Engineer: The target is bacterial thioredoxin: MAIQFTDENVNDYIASSRPTLIDCWATWCGPCVRMSPIIDEVAAEFGDKANIGKYNVDEESDLSQQFRIMSIPTILFFKDGKLVDRLAGSQSKATLVDKLNSML

The starting nanobody is: QWQLVESGGGLVQAGGSLRLSCTASGFTFSEYNMGWYRQTAGNEREWVALIWPKGATYYADSVKGRFTISRDNAKNTVYLQMNSLKPEDTAVYYCTALRYDERLGREYQYWGQGTPVTVSS

In silico complex, binder last:
Amino acid sequence: MAIQFTDENVNDYIASSRPTLIDCWATWCGPCVRMSPIIDEVAAEFGDKANIGKYNVDEESDLSQQFRIMSIPTILFFKDGKLVDRLAGSQSKATLVDKLNSML
Amino acid sequence: QWQLVESGGGLVQAGGSLRLSCTASGFTFSEYNMGWYRQTAGNEREWVALIWPKGATYYADSVKGRFTISRDNAKNTVYLQMNSLKPEDTAVYYCTALRYDERLGREYQYWGQGTPVTVSS
């Protein structure tokens, strides 16, 4: 359900007309791992209305470098090819849903 | 109480190399993002490089290909290998440690005292 974003595919999703939510994470990041079920729930709720997924900062590098991801979890929100918001740290489902709804 | 101590700065000719070190204590080093910033007189600190706990690295465009950040978790030390140095690299270099604290819901960023680097033409 949640998309696996990679350096190879992420720019295609960012460029689409749908809102894109990118959860930057790594396996060693406890808070990131605990937030994964919330990301899955949000992805299920939005379905085809938004591109929702996770980006592993240990396996990928381009997005982290371009947007200067200095800590994780970090959530990036894109609309129409532009970064429109970023949130640091753990986030509630309600916060993520509200943000995405404002971008539809 | 945590501590970050930089060393290895100094005077070097353009084209030369220098290796900075930053030794940490008072926290679990292997859990922290480590990085380097630099500052010239009259300017804000500029990000240089970052290394994640498991070793993934990122660099500012101005240093990419010339600088290498690394860490030795057994020695609680982060390094910055600076090659092909230019006069524009002259700055005070600061070590930093960064972590998200889930309990408090905030990021912490800690700074060393800095080590000056001068690159002569």
């Amino acid at each position: 359900m949640a998309i696996q974003f990679t350096d190879e595919n992420v720019n295609d999703y960012i460029a689409s007309s749908r809102p894109t939510l990118i959860d930057c994470w790594a396996t060693w990041c406890g808070p990131c791992v605990r937030m994964s079920p919330i990301i899955d729930e949000v992805a299920a709720e939005f379905g085809d209305k938004a591109n929702i997924g996770k980006y592993n900062v240990d396996e990928e590098s381009d997005l982290s470098q371009q947007f200067r991801i200095m800590s994780i979890p970090t959530i990036l929100f894109f609309k129409d090819g532009k970064l429109v918001d970023r949130l640091a740290g753990s986030q509630s489902k309600a916060t993520l849903v509200d943000k995405l709804n404002s971008m539809l | 109480q945590w501590q970050l101590v930089e060393s290895g700065g100094g005077l070097v000719q353009a084209g030369g190399s220098l290796r900075l070190s930053c030794t940490a204590s008072g926290f679990t080093f292997s859990e922290y993002n480590m990085g380097w910033y630099r500052q010239t007189a009259g300017n804000e600190r500029e990000w240089v490089a970052l290394i994640w706990p498991k070793g993934a690295t990122y660099y500012a465009d101005s240093v990419k290909g010339r600088f290498t950040i690394s860490r030795d978790n057994a020695k609680n030390t982060v390094y910055l290998q600076m090659n092909s140095l230019k006069p524009e690299d002259t700055a005070v270099y600061y070590c930093t440690a960064l972590r998200y604290d889930e309990r408090l819901g905030r990021e912490y960023q800690y700074w060393g005292q800095g080590t000056p680097v001068t690159v002569s033409s």

Analyst: All structures and effects here are computed rather than measured, with each outcome resting on a prediction model's assessment of the interface.

Engineer: What does N33R/P53S/E102R do to the binder?

Analyst: It is predicted to be very damaging. In the parent, N33 in CDR1 hydrogen-bonds to the target's M70 backbone, P53 in CDR2 rests against target W28, and E102 in CDR3 forms a salt bridge with target R34. Arginine at 102 could repel R34, but the variant has no reliable pose and the three effects cannot be separated.

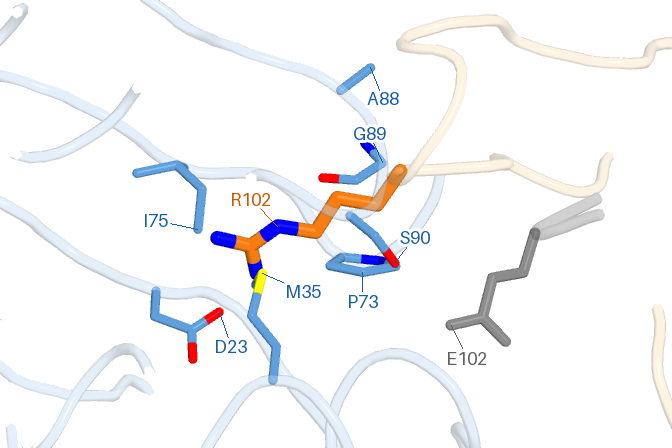
E102R is overlaid on the parent's pose near target M35, P73 and S90, with the old side chain gray, the new one orange and target residues blue. Here and below, any dashes link polar atoms that lie close in one sampled model; some don't hold up in repeat predictions, and the text doesn't count them.

Engineer: How about K54V/Y58I/E107A?

Analyst: The modelled interface deteriorates sharply, leaving the binder's placement uncertain. The parent's K54 lies against target W28, while its Y58 and E107 hydrogen-bond to the target's V57 backbone and S71, respectively. The nonpolar replacements cannot make those bonds, which may contribute.

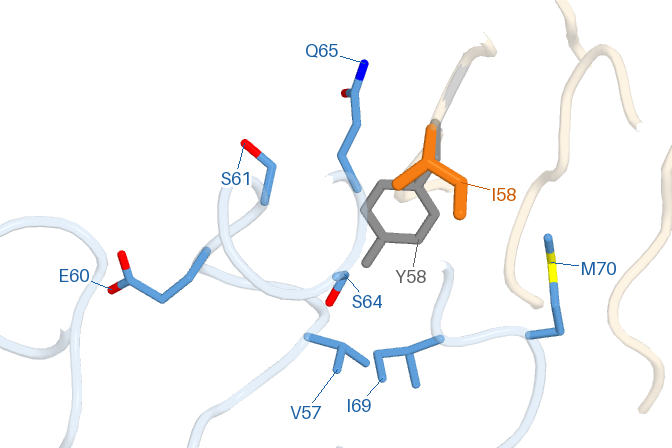
Y58I is superimposed on the parent's pose beside target V57, S61, S64 and Q65.

Engineer: And P53V/A56R/T57A/Y58N, all in CDR2?

Analyst: That gives a large predicted gain and becomes the parent. Where A56 only grazed the target, R56 lies along its acidic D58, E59 and E60 and hydrogen-bonds to the D58 backbone. Binder N58 trades tyrosine's bond to target V57 for one to S64. V53 still meets target W28, and A57 brushes target Q65. Covering the acidic loop plausibly helps, though no mutation is isolated.

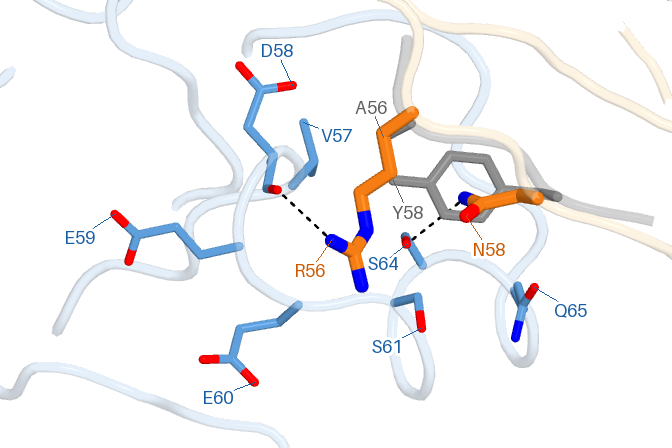
Y58N and A56R appear with target V57 through S61, S64 and Q65.

Engineer: What happens with W52V/Y59Q/Y100L?

Analyst: By the model, this design is far less likely to bind, and no dependable pose emerges. In the parent, W52 nestles among target W28, V57 and I69 through I72, and Y59 bonds through its backbone to target Q65. Y100, in CDR3, covers target P31, P73, G89 and S90. Smaller aliphatic side chains probably cannot replace the broad rings at 52 and 100.

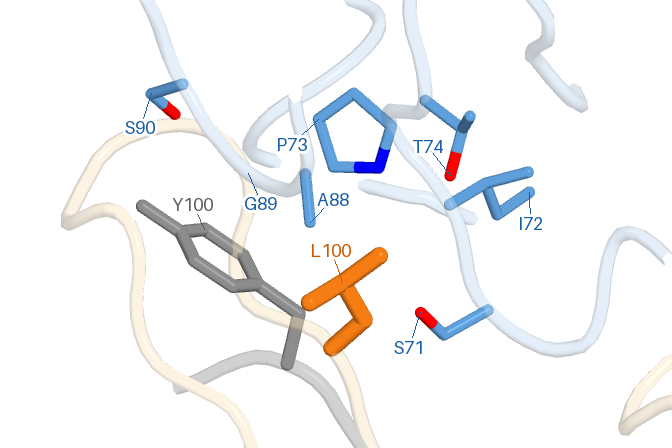
Y100L is overlaid on the parent's pose near target P73, G89 and S90.

Engineer: What about N33V alone?

Analyst: The predicted loss is large, and the binder cannot be placed with confidence. Valine has no side-chain amide to bond with the target's M70 backbone, and its branched shape may also fit poorly there.

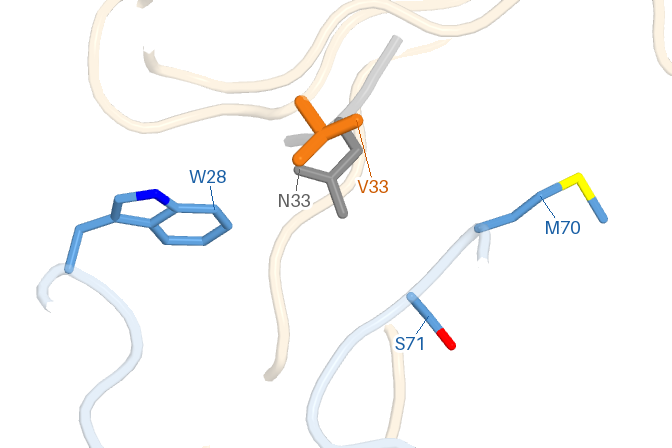
N33V is shown with target W28, M70 and S71.

Engineer: How does L50F/W52F/Y100Q fare?

Analyst: It is predicted to weaken binding. F50 keeps leucine's contact with target M70, but F52 no longer reaches target I69. Q100 bonds to target S71 and the P73 backbone, giving up tyrosine's bond to the S90 backbone. Elsewhere, framework W47 loses target M70, R56 loses target E60, and N58 loses its bond to target S64, suggesting a generally looser fit.

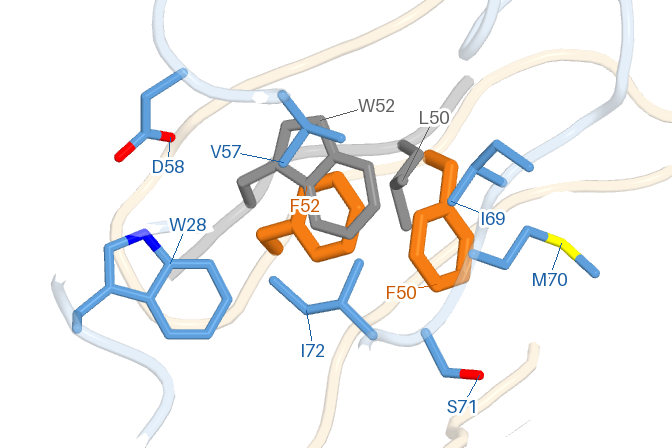
W52F and L50F are drawn among target W28, V57 and I69 through I72.

Engineer: What is the effect of A57V/Y59A/L98R?

Analyst: A severe predicted loss, without a trustworthy pose. The parent's A57 and Y59 backbone meet target Q65, while L98 in CDR3 just reaches target M70. Extra bulk at 57, a missing ring at 59 or a charge beside the nonpolar methionine could each be responsible.

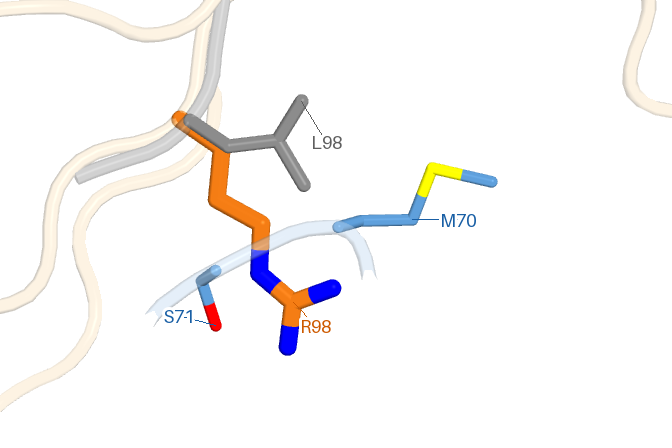
L98R is laid onto the parent's pose beside target M70 and S71.

Engineer: And Y100G by itself?

Analyst: It is predicted to be highly damaging, with no settled placement. Glycine removes the ring that lies against target P31, P73 and G89, along with the hydroxyl available to bond to the S90 backbone. Aromatic rings stack well on prolines, which may be why tyrosine suits this patch.

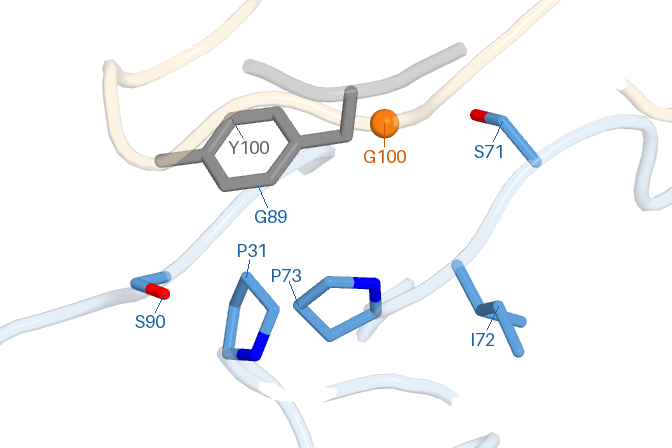
Y100G is shown with target P31, P73, G89 and S90.

Engineer: What does K54G do?

Analyst: The modelled interface improves, and this design becomes the parent. Lysine leaned on target W28, whereas glycine only skims target W28 and D58. The contacts don't explain the gain, though glycine may let the CDR2 turn adopt a more comfortable shape.

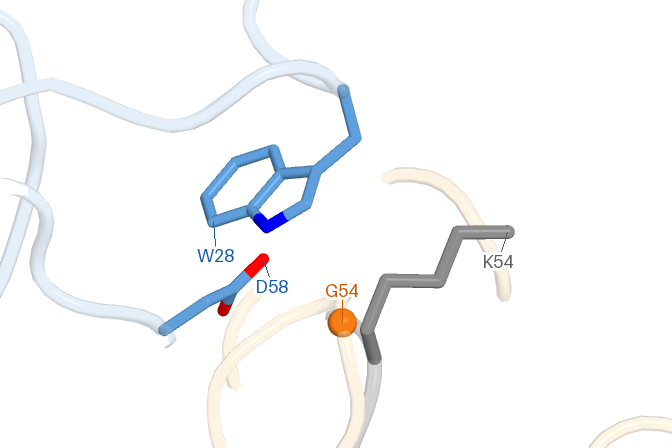
K54G appears beside target W28 and D58.

Engineer: How about Y59N?

Analyst: That is predicted to be damaging. The hydrogen bond to target Q65 survives, since it uses the binder's backbone, so the contacts offer no explanation. Tyrosine might help support CDR2 itself.

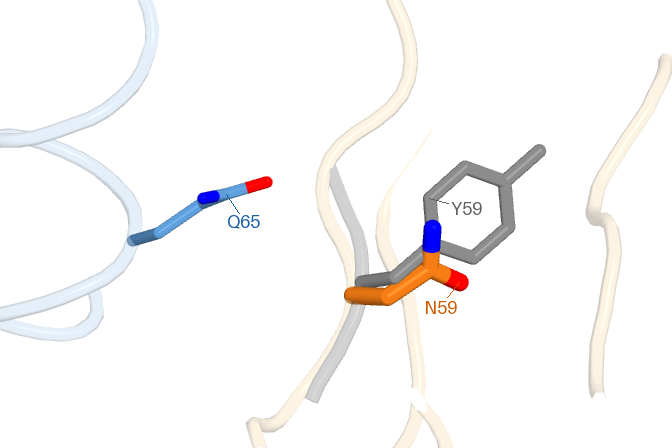
Y59N is drawn next to target Q65.

Engineer: What comes of W52V/G54R/Y100V?

Analyst: Binding is predicted to weaken greatly, and the pose is unresolved. The binder loses the rings facing target W28 and P73, and a long side chain replaces glycine near target D58. Any of these could contribute.

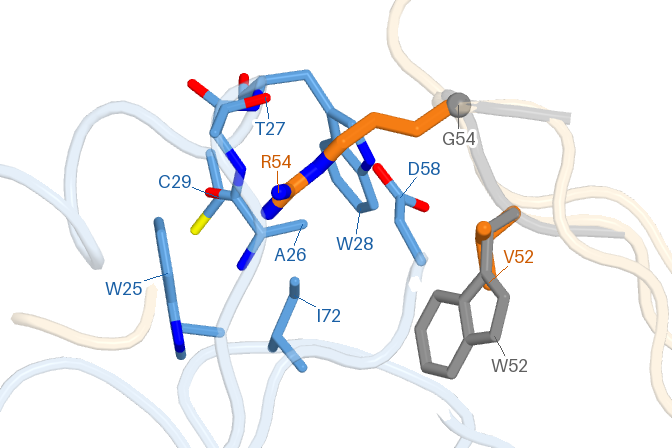
W52V and G54R are overlaid on the parent's pose near target W28, D58 and I72.

Engineer: And R56N/E102H/E107Q?

Analyst: The model makes this design less likely to bind. N56 finds new hydrogen bonds to target S61 and the V57 and E60 backbones, and Q107 preserves the bond to target S71. However, H102 lacks the salt bridge to target R34, and Y100 shifts toward target A88, losing P31, P73 and its bond to S90. Those CDR3 changes may account for the loss.

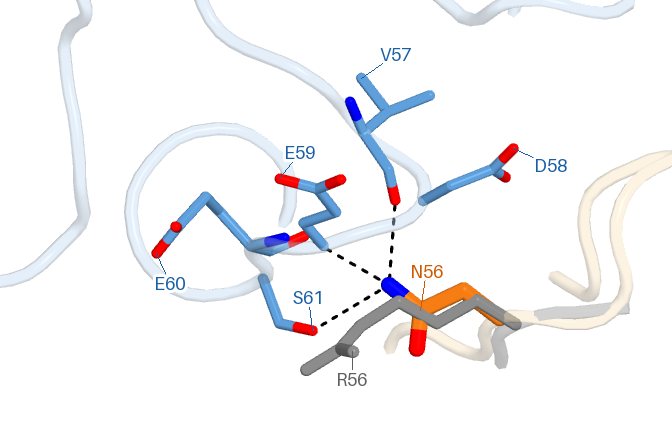
R56N is shown along target V57 through S61.

Engineer: What about L50F/W52S/R56E?

Analyst: The modelled interface deteriorates badly, with no credible pose. Serine cannot fill tryptophan's space beside target W28, and glutamate brings negative charge toward target D58 and E60. Both are plausible causes, while the effect of enlarging L50 beside target M70 is unclear.

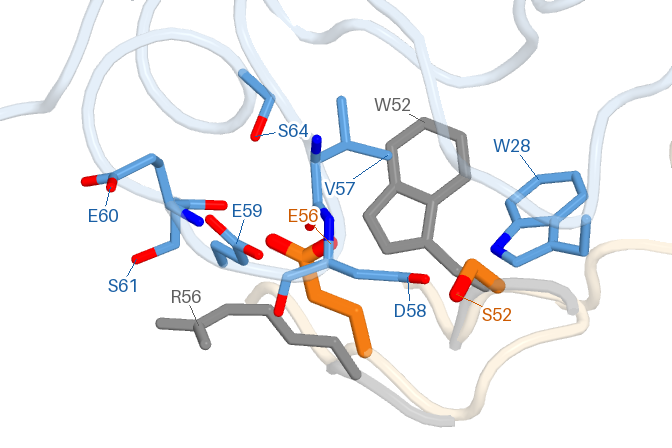
W52S and R56E are superimposed on the parent's pose near target W28 and V57 through S61.

Engineer: How does S30T/L98V/Y108I turn out?

Analyst: It is predicted to be advantageous and is carried forward as the parent. V98 sits against target M70, which leucine only grazed. Binder positions 30 in CDR1 and 108 in CDR3 make no lasting target contact before or after. R56 adds contact with target E59 and bonds to S61 and the E60 backbone, while N58 loses its bond to target S64. Valine may seat the binder better, but its share is not isolated.

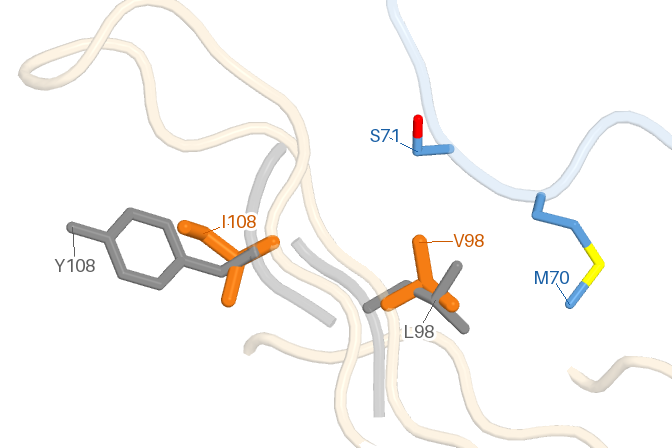
L98V and Y108I appear with target M70 and S71.

Engineer: What if the binder then takes V98Q?

Analyst: It is predicted to be tolerated, with little change, so the parent keeps valine. Glutamine retains target M70 and also reaches S71. Binder N58 switches its bond from target S61 to S64, while N33 and R56 lose their bonds to the target's M70 and E60 backbones. The changes seem to balance, suggesting that N33 matters for more than its hydrogen bond.

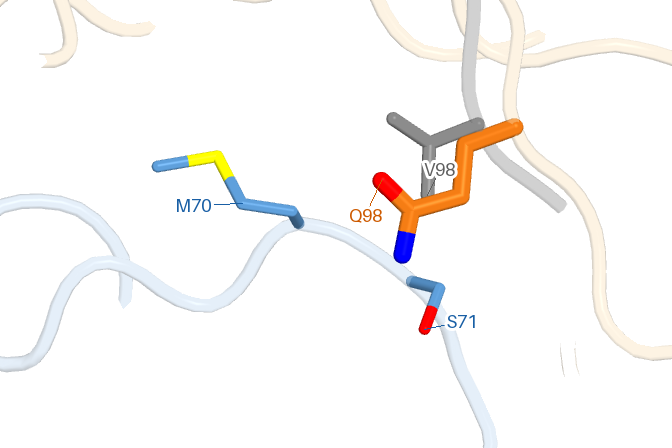
V98Q is drawn beside target M70 and S71.

Engineer: And R56F?

Analyst: The prediction is essentially neutral, and arginine stays. Phenylalanine lies along target D58 through S61 without arginine's hydrogen bonds, so covering this loop may matter more than positive charge. Other shifts complicate that reading: Y100 leaves target P31 and P73 for A88, E102 bonds to the target's S90 backbone, and N58 loses its bond to target S61.

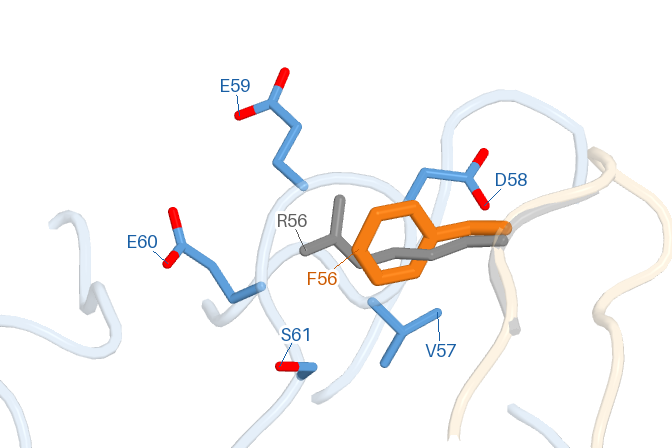
R56F appears alongside target V57 through S61.

Engineer: What does A57H do?

Analyst: It brings a large predicted loss. Alanine lightly touches target S61 and Q65, whereas histidine makes no consistent contact. Neighbouring binder R56 also loses its hold on target E60 and S61, so the larger side chain probably displaces this stretch of CDR2.

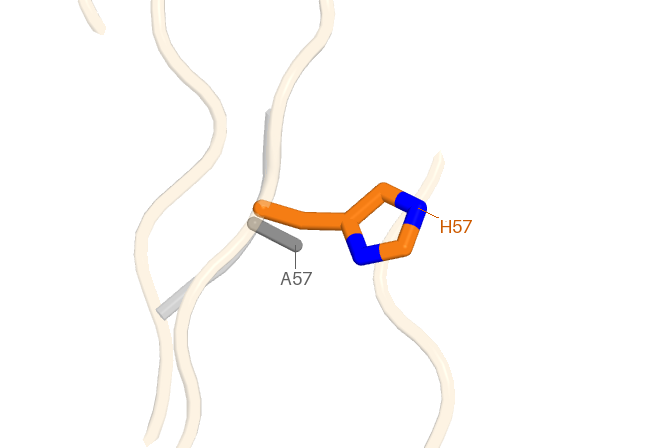
A57H is shown with no target residue close enough to draw.

Engineer: How about G54K/R56P/N58F/V98L?

Analyst: That is predicted to weaken binding substantially. K54 bonds to target T27 and L98 reaches target S71, but P56 touches only target D58, abandoning the rest of the acidic loop. F58 lies against target S61, S64 and Q65 without asparagine's hydrogen bond, and W47 loses target Q65. Removing glycine and adding proline may also constrain CDR2 unfavorably.

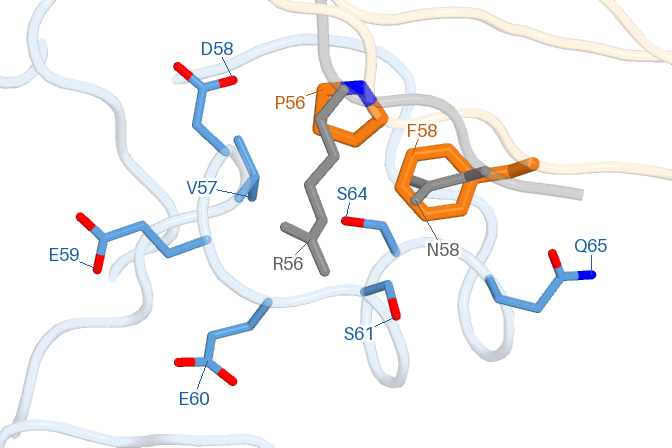
R56P and N58F are drawn with target V57 through S61, S64 and Q65.

Engineer: Which design is best overall?

Analyst: The one carrying S30T/P53V/K54G/A56R/T57A/Y58N/L98V/Y108I, which has a confidently modelled interface and a large predicted gain over the start: QWQLVESGGGLVQAGGSLRLSCTASGFTFTEYNMGWYRQTAGNEREWVALIWVGGRANYADSVKGRFTISRDNAKNTVYLQMNSLKPEDTAVYYCTAVRYDERLGREIQYWGQGTPVTVSS

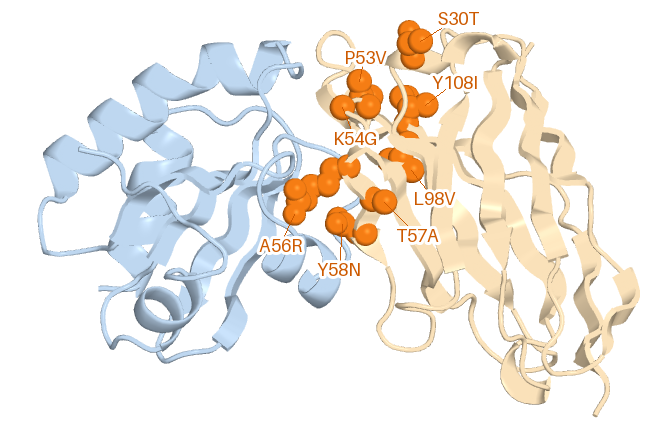
The whole complex shows the target in pale blue and the binder in pale orange, with side chains that differ from the start as orange spheres.

Engineer: What does this target want from a binder?

Analyst: The predictions favor two aromatic anchors: W52 against target W28 and I69 through I72, and Y100 against target P31, P73 and G89. Only Y100 has support from a single mutation. Around target M70, they favor nonpolar W47, L50 and V98 alongside the small, polar N33, although glutamine is tolerated at 98.

In CDR2, they favor glycine at 54, arginine or phenylalanine at 56 to span the target's acidic loop, a small residue at 57 and tyrosine at 59. Polar contacts complete the site, with binder N58, E102 and E107 meeting target S61, R34 and S71, respectively, though their individual value is uncertain.

The clearest changes to avoid are N33V, A57H, Y59N and Y100G. Evidence from combined mutations also argues against shrinking W52, placing glutamate or proline at 56, or giving up the negative charge at 102.